# Changing a minibinder against a Dojkabacteria tail protein

The target is a tail protein from Candidatus Dojkabacteria bacterium, possibly a single domain of it: MGRSNIHAELHQGQESLNDPGDAGTIIVDKDLQMCEMVSGESAETRTLKAPTRAGIRLALRLLTDGGGEIIVHAAEGFNRDEETDATFADAGDLLSLISVTTTTGYRWEVIDGNIGVTLA

The starting binder has 67 residues: DLSELWEAHERRLNEAESPEEAKREHKEIRRRFWELIQSDDPKIRHQAARLLSQAIREFVRKYKGLQ

Computed backbone of the complex, before any changes:
């Protein structure tokens, strides 16, 4: 049962997830999070860890375009196993996700809000 | 070697006889790029990421946009 303590929620106080940086891992354990990523001049990557339950909403956004793209890898796939990489190339590129139950666990699915992101 | 991996990607996409073969070969090469992205050397990570991005764009242009 996932009833949260109001005091604990206020102490977390996060309206957004920190960008972990190149080769960093994005871990989402709360609903309604946004990770605003900052690109440098070089291409970078992030890994998006599998969700821990269904119904978690997440937005990934490229906040600043330093010239390099960011490729986000989800090993369980975005939508389907066949699309494991999301490429953010331009500032304002946005991917809106919700976690869903699968036969073997959970995965992220795109829900209205792919602006400019290449999924492959 | 990153140059060899990029050349293999170009060759395998050009030689693929079906979209299914192209996707399989592309994903295999992409897995190898992701291994290099785990390097502790940021120059290797950035170059691998750049080539990975190029490989994805090329695959998408050639095979996901075709009717």
């Amino acid at each position: 049962m996932g009833r949260s303590n109001i005091h604990a929620e206020l102490h977390q106080g996060q309206e957004s997830l920190n960008d972990p940086g190149d080769a960093g891992t994005i871990i989402v354990d709360k609903d309604l999070q946004m990770c605003e990523m900052v690109s440098g001049e070089s291409a970078e990557t992030r890994t998006l860890k599998a969700p821990t339950r269904a119904g978690i909403r997440l937005a990934l956004r490229l906040l600043t375009d330093g010239g390099g793209e960011i490729i986000v890898h989800a090993a369980e796939g975005f939508n389907r196993d066949e699309e494991t990489d999301a490429t953010f190339a331009d500032a304002g590129d946005l991917l809106s996700l919700i976690s869903v139950t699968t036969t073997t666990g959970y995965r992220w699915e795109v829900i209205d809000g792919n602006i400019g992101v290449t999924l492959a | 070697d990153l140059s060899e991996l990029w050349e293999a990607h170009e060759r395998r996409l050009n030689e693929a006889e079906s979209p299914e073969e192209a996707k399989r070969e592309h994903k295999e090469i992409r897995r190898r790029f992701w291994e290099l992205i785990q390097s502790d050397d940021p120059k290797i990570r950035h170059q691998a990421a750049r080539l990975l991005s190029q490989a994805i764009r090329e695959f998408v242009r050639k095979y996901k946009g075709l009717q």

The binder's second and third helices lie across target strands bearing Thr45, Ile71, His73, Asp85 and Thr118. The surrounding target loops are acidic, with Asp22, Glu69, Glu82 and Glu83. All structures and outcomes here are model predictions, not experimental results. Each design changes the parent sequence, meaning the best binder so far, and is compared with it.

## K23L and W34R

Lys23 forms a salt bridge with the target's Glu82, while Trp34 rests on its Thr45, Ile71 and His73 and hydrogen-bonds to its Asp85. What happens with leucine and arginine in their places?

Predicted affinity is lower, so the parent stays. Leu23 has no lasting contact, and the binder's Lys27 loses its hydrogen bond to Glu82. Arg34 meets His73 and pairs with Asp85, but may suit this partly nonpolar patch less than an aromatic ring does.

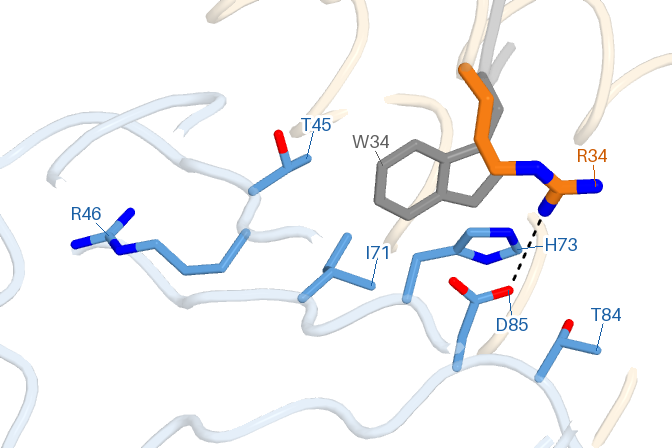
W34R beside Ile71, His73 and Asp85, with the old side chain gray, the new one orange and target residues blue. The close-ups each come from a single predicted structure, whose polar contacts are dashed; only those that persist from model to model count as bonds in the text.

## H46Y, L52Q and S53K

On the target, His46 touches Asp22 and Ser42 and hydrogen-bonds to Ala43's backbone, Leu52 covers Ile71, and Ser53 hydrogen-bonds to Glu69. How do tyrosine, glutamine and lysine fare?

They are predicted to be very harmful, and no reliable binding arrangement emerges. Glutamine may cover Ile71 poorly, or lysine may crowd the space serine fills.

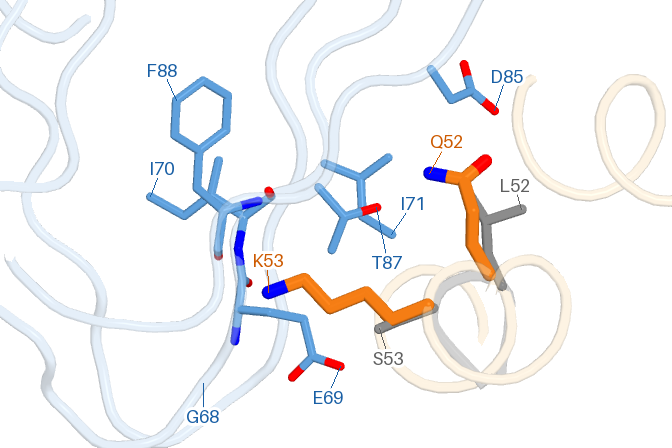
S53K and L52Q, overlaid on the parent's pose, near the target's Glu69 and Ile71.

## W34K and S53E

Trp34 spans the target's strands, and Ser53 sits against its Glu69 and Ile71. What if both become charged?

Binding is predicted to weaken sharply, leaving the binder's position uncertain. Lysine lacks a flat ring, and Glu53 would plausibly be repelled by Glu69.

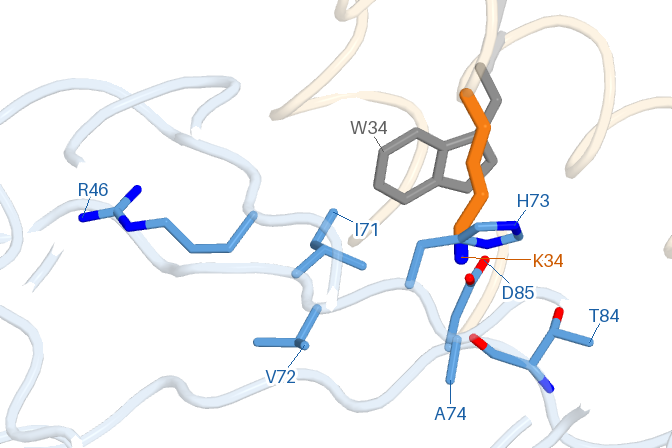
W34K, overlaid on the parent's pose, near the target's Ile71, His73 and Asp85.

## K27E, R50Y and I56L

Lys27 hydrogen-bonds to the backbone of the target's Glu82, Arg50 grazes its Ala43, and Ile56 leans on its Asp85. What do these three changes do?

The set is predicted to be strongly deleterious, with no dependable model of the complex. Removing two positive charges and adding a negative one probably suits this acidic site badly, though I56L could also contribute.

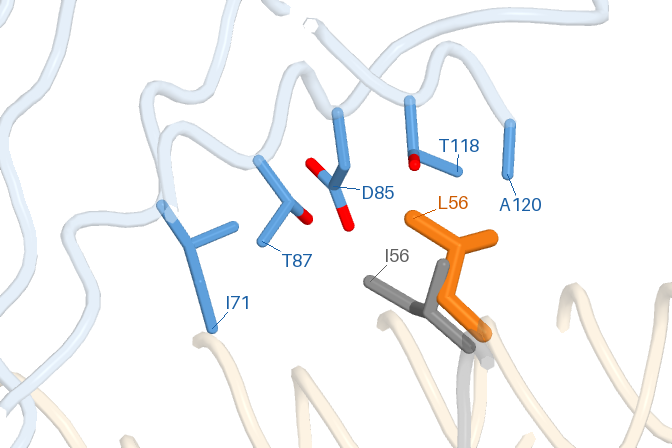
I56L, overlaid on the parent's pose, near the target's Ile71, Asp85 and Thr87.

## R30L, R45K and L52Y

Arg30 pairs with the target's Asp85 and hydrogen-bonds to its Thr84 and Ala120. Arg45 pairs with the target's Asp22, and Leu52 covers its Ile71. What follows from changing all three?

Predicted affinity is far lower, and the binder finds no convincing placement. Leucine cannot supply Arg30's hydrogen bonds, and tyrosine may be too bulky over Ile71.

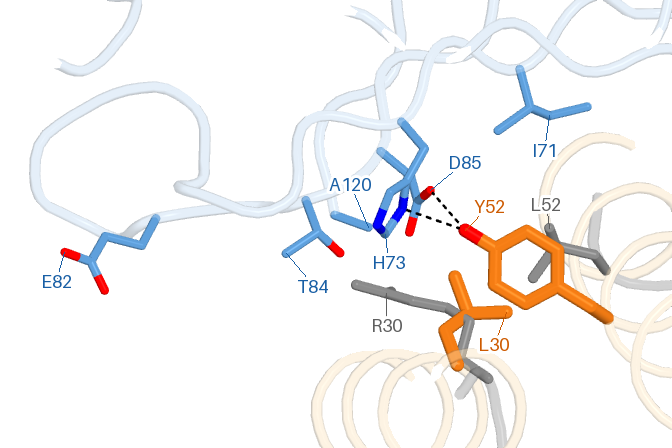
R30L and L52Y with the target's Ile71, Thr84, Asp85 and Ala120.

## W34E, H46N and L52M

Trp34 and Leu52 share the target's Ile71, while His46 holds its loop at Ser42 and Ala43. How does the binder respond to this trio?

These changes are predicted to weaken binding greatly, and the docking becomes unreliable. Glu34 is a likely contributor, since it replaces a ring with a negative charge beside the target's Asp85.

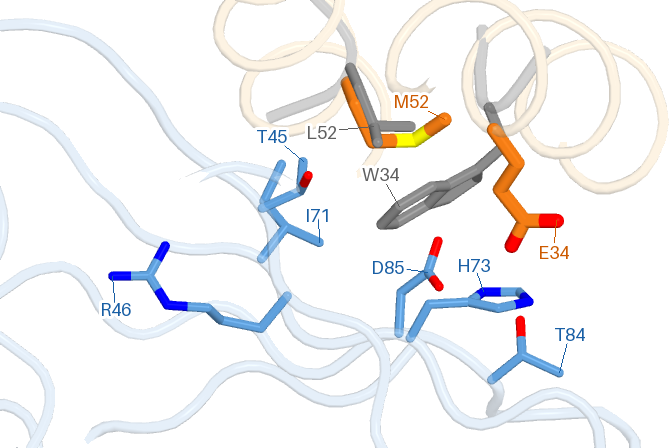
W34E and L52M, overlaid on the parent's pose, near the target's Ile71, His73 and Asp85.

## W34P and S53K

Trp34 hydrogen-bonds to the target's Asp85, and Ser53 to its Glu69. What do proline and lysine bring?

The pair is predicted to be highly harmful, with no trustworthy bound structure. Proline tends to disrupt helices, which could mask any attraction between Lys53 and Glu69.

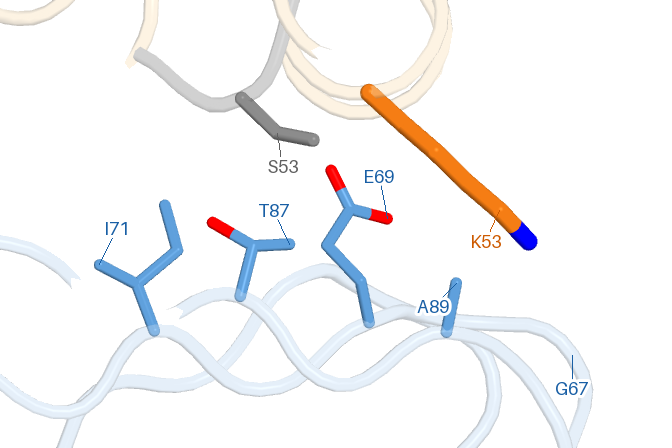
S53K near the target's Glu69, Ile71 and Thr87.

## K23H, R30Q and H46V

Lys23 and Arg30 pair with the target's Glu82 and Asp85, respectively, and His46 bonds to its Ala43 backbone. What is the effect of histidine, glutamine and valine?

Predicted affinity falls a long way, and the binding mode is unresolved. Glutamine is shorter than arginine and uncharged, and valine's side chain cannot hydrogen-bond, so the binder may lose its hold in separate places.

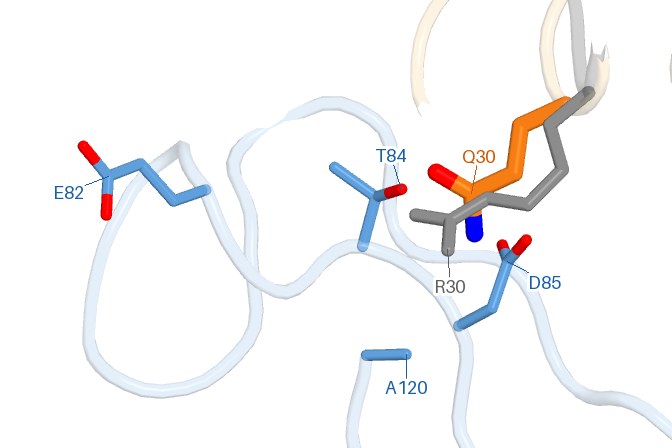
R30Q, overlaid on the parent's pose, near the target's Glu82, Thr84, Asp85 and Ala120.

## K23A and W34M

Lys23 reaches the target's Glu82, and Trp34 covers its Ile71 and His73. How do two nonpolar replacements compare?

They are predicted to be severely deleterious and give no credible complex. Flexible methionine may be a poor substitute for a rigid ring, although K23A cannot be excluded as a cause.

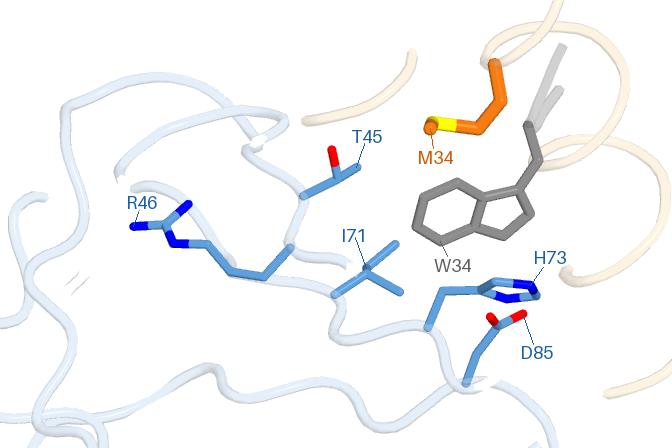
W34M beside the target's Thr45, Ile71, His73 and Asp85.

## R45K and K64Q

Arg45 pairs with the target's Asp22, while Lys64 pairs with its Glu83 and hydrogen-bonds to its Leu119 backbone. What comes of lysine at 45 and glutamine at 64?

This design is predicted to bind more weakly. Lys45 keeps the salt bridge, but Gln64 only brushes Leu119, and the binder's Ala49 leaves the target's Glu44. Either the lost charge or a poorer fit around Lys45 could be responsible.

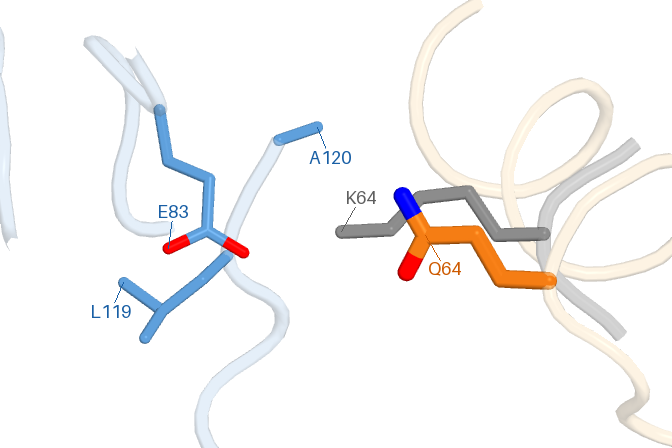
K64Q with the target's Glu83, Leu119 and Ala120.

## R45H and H46N

Arg45 and His46 both meet the target's Asp22, and His46 also bonds to its Ala43 backbone. What happens when these neighbors change together?

The combination is predicted to be harmful. His45 hydrogen-bonds to Asp22 in place of the salt bridge, and Asn46 only skims the loops. The shorter side chains probably hold this edge more loosely.

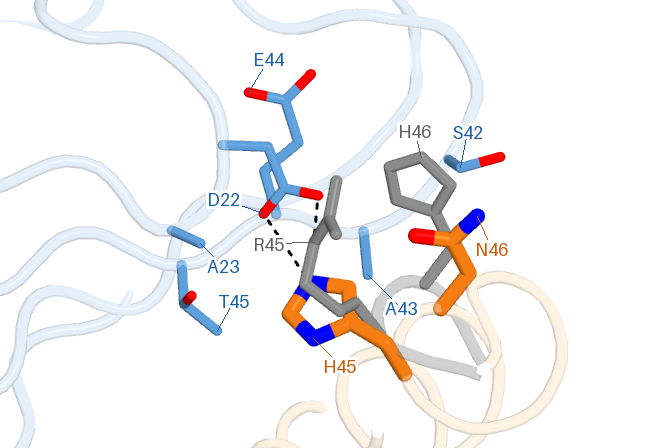
H46N and R45H near the target's Asp22, Ser42 and Ala43.

## H46V and L52M

His46 lies against the target's Ser42 and Ala43, and Leu52 against its Ile71. Where do valine and methionine leave the design?

Predicted affinity is much lower, with no well-defined placement. Valine offers the loop no polar group and favors helices only weakly, but methionine's share of the loss is unknown.

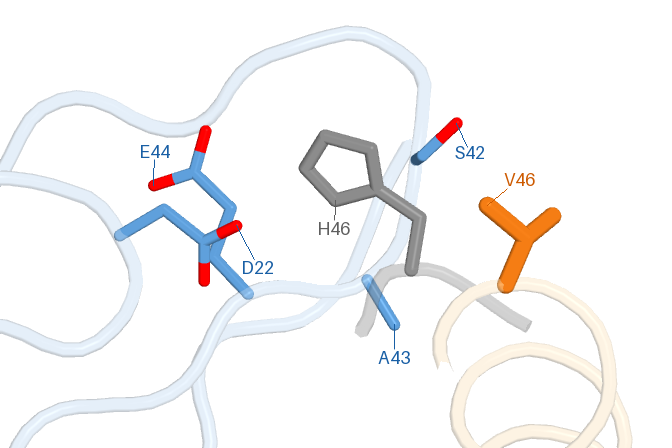
H46V near the target's Asp22, Ser42 and Ala43.

## K27R and H46Q

Lys27 and His46 hydrogen-bond to the target's backbone at Glu82 and Ala43, respectively. What do arginine and glutamine do there?

The changes are predicted to be roughly neutral, and the starting sequence remains the parent. Arg27 forms a salt bridge with Glu82, and the binder's Trp34 gains a hydrogen bond to the target's His73. Gln46 keeps Ser42 but loses the backbone bond, so gains and losses may cancel.

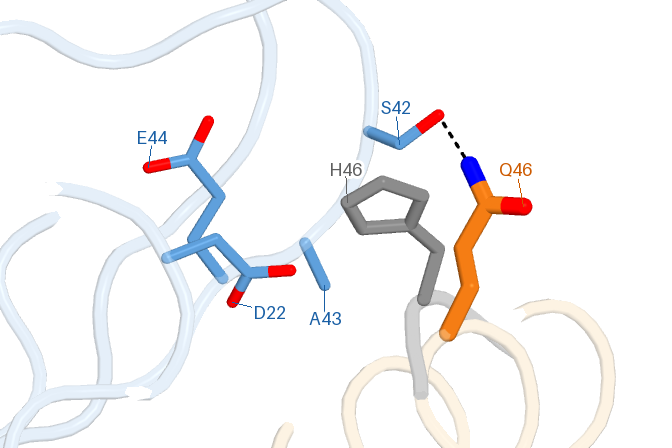
H46Q near the target's Asp22, Ser42 and Ala43.

## K27E and R45K

Lys27 faces the target's Glu82, and Arg45 its Asp22. What if one charge is reversed and the other kept?

Binding is predicted to weaken greatly. Lys45 still pairs with Asp22, but Glu27 hardly reaches Glu82, and the binder's Trp34 slips off the target's Ile71. R45K cost less alongside K64Q, which suggests that repulsion between Glu27 and Glu82 adds to the loss here.

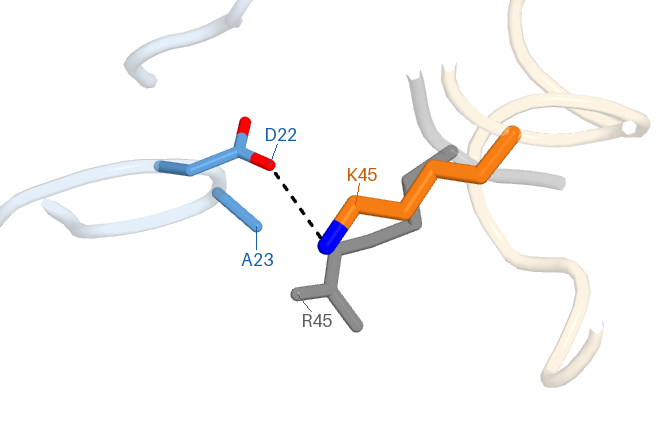
R45K beside the target's Asp22 and Ala23.

## K23E, R45E and R50K

Lys23 and Arg45 pair with the target's Glu82 and Asp22, respectively, while Arg50 grazes its Ala43. How do two glutamates and a lysine fare?

The result is predicted to be strongly deleterious, and the binder has no reliable position. Both glutamates would face acidic residues, likely turning attraction into repulsion.

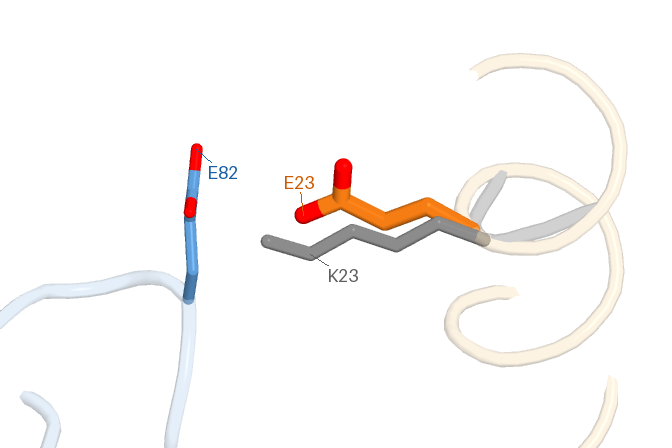
K23E, overlaid on the parent's pose, beside the target's Glu82.

## K23L and V60I

Lys23 pairs with the target's Glu82, and Val60 rests on its Thr118. What do leucine and isoleucine make of these positions?

They are predicted to be beneficial, and this design becomes the parent. The contacts do not explain why: Leu23 has no steady partner, Ile60 only brushes Thr118 and Ala120, and the binder's Lys27 and Lys64 lose their polar bonds to the target. Since K23L is tolerable here, W34R looks the likelier source of the first design's loss.

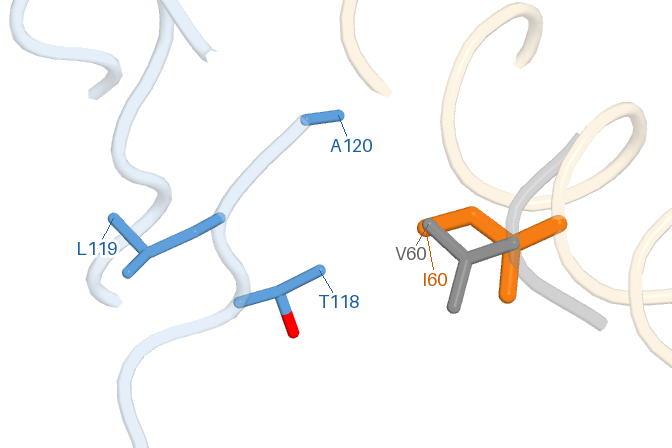
V60I with the target's Thr118, Leu119 and Ala120.

## W34F, I37T and R50T

In the parent, which now carries K23L and V60I, Trp34 covers the target's Thr45, Ile71 and His73 and bonds to its Asp85. Ile37 touches the target's Thr45, and Arg50 grazes its Ala43. What happens with three smaller side chains?

Predicted affinity is higher, and all three changes carry forward. Phe34 rests on His73 alone, Thr37 keeps Thr45, Thr50 stays peripheral, and the binder's Ile60 settles onto the target's Ala120. An aromatic ring at 34 may matter more than tryptophan's hydrogen bond, though no single change can be credited.

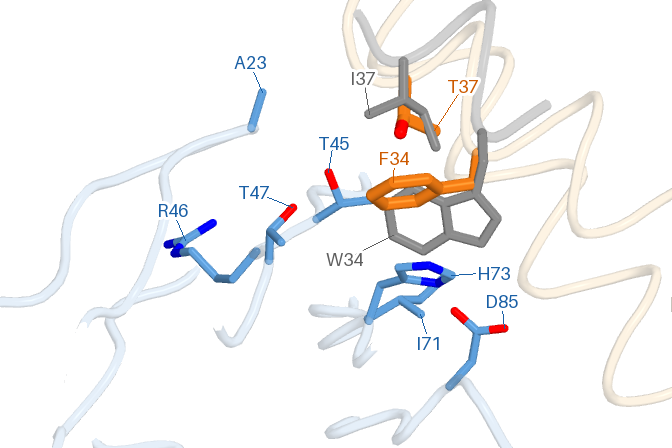
W34F and I37T near the target's Thr45, Ile71, His73 and Asp85.

## R30M, T37I and H46E

In this parent, Arg30 hydrogen-bonds to the target's Thr84 and Glu82 backbone, Thr37 touches its Thr45, and His46 bonds to its Ala43 backbone. What do methionine, a restored isoleucine and glutamate do?

They are predicted to be very harmful, yield no dependable complex, and are dropped. Methionine cannot make Arg30's hydrogen bonds, and Glu46 brings a negative charge near the target's Asp22. Ile37 is less suspect, as earlier parents carry it.

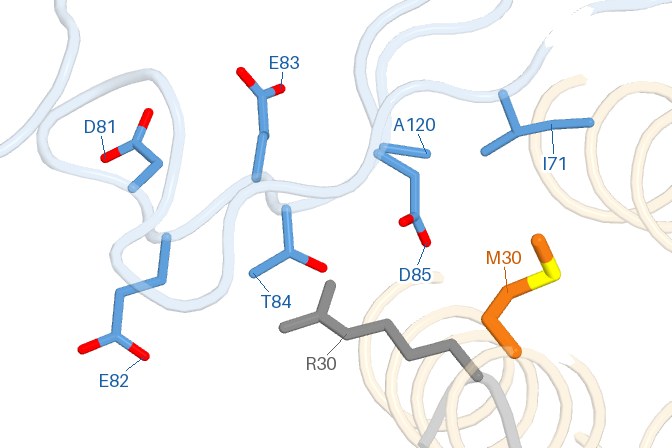
R30M near the target's Glu82, Thr84 and Asp85.

## What this target wants from a binder

The best design carries K23L, W34F, I37T, R50T and V60I: DLSELWEAHERRLNEAESPEEALREHKEIRRRFFELTQSDDPKIRHQAATLLSQAIREFIRKYKGLQ

Its predicted binding is far stronger than the starting design's, and its interface is modelled with confidence.

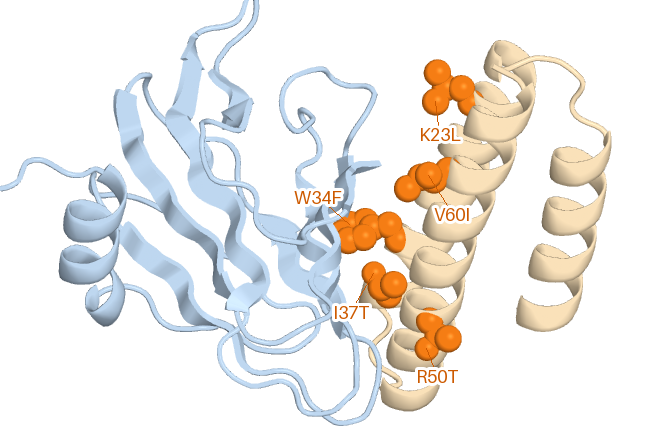
The whole final complex, with the target pale blue, the binder pale orange and side chains that differ from the start as orange spheres.

The predictions favor a largely nonpolar center. The binder's Phe34 lies on the target's His73, Leu52 on Ile71, Ala49 on Ala43 and Glu44, Ile56 on Asp85 and Ala120, and Ile60 on Ala120. Position 34 appears to want an aromatic ring, while threonine suffices at 37 against the target's Thr45.

Around that center, the predictions favor positive charges and hydrogen-bond donors. The binder's Arg30 bonds to the target's Glu82 backbone and Thr84, Arg45 pairs with Asp22, His46 bonds to the Ala43 backbone, and Lys27 lies along Glu82. Arg57 and the small Ser53 both engage the target's Glu69, though Arg57 is never varied. Arginine at 27 with glutamine at 46 is predicted to be harmless, and binder positions 23 and 50 can do without a charge.

The predictions disfavor glutamate facing the target's acidic residues, a nonaromatic residue at 34, and replacing Arg30, Arg45, Leu52 or Ser53. Because every design combines changes, these preferences are inferences. Extra contacts are not a goal in themselves, since both designs with higher predicted affinity give some up.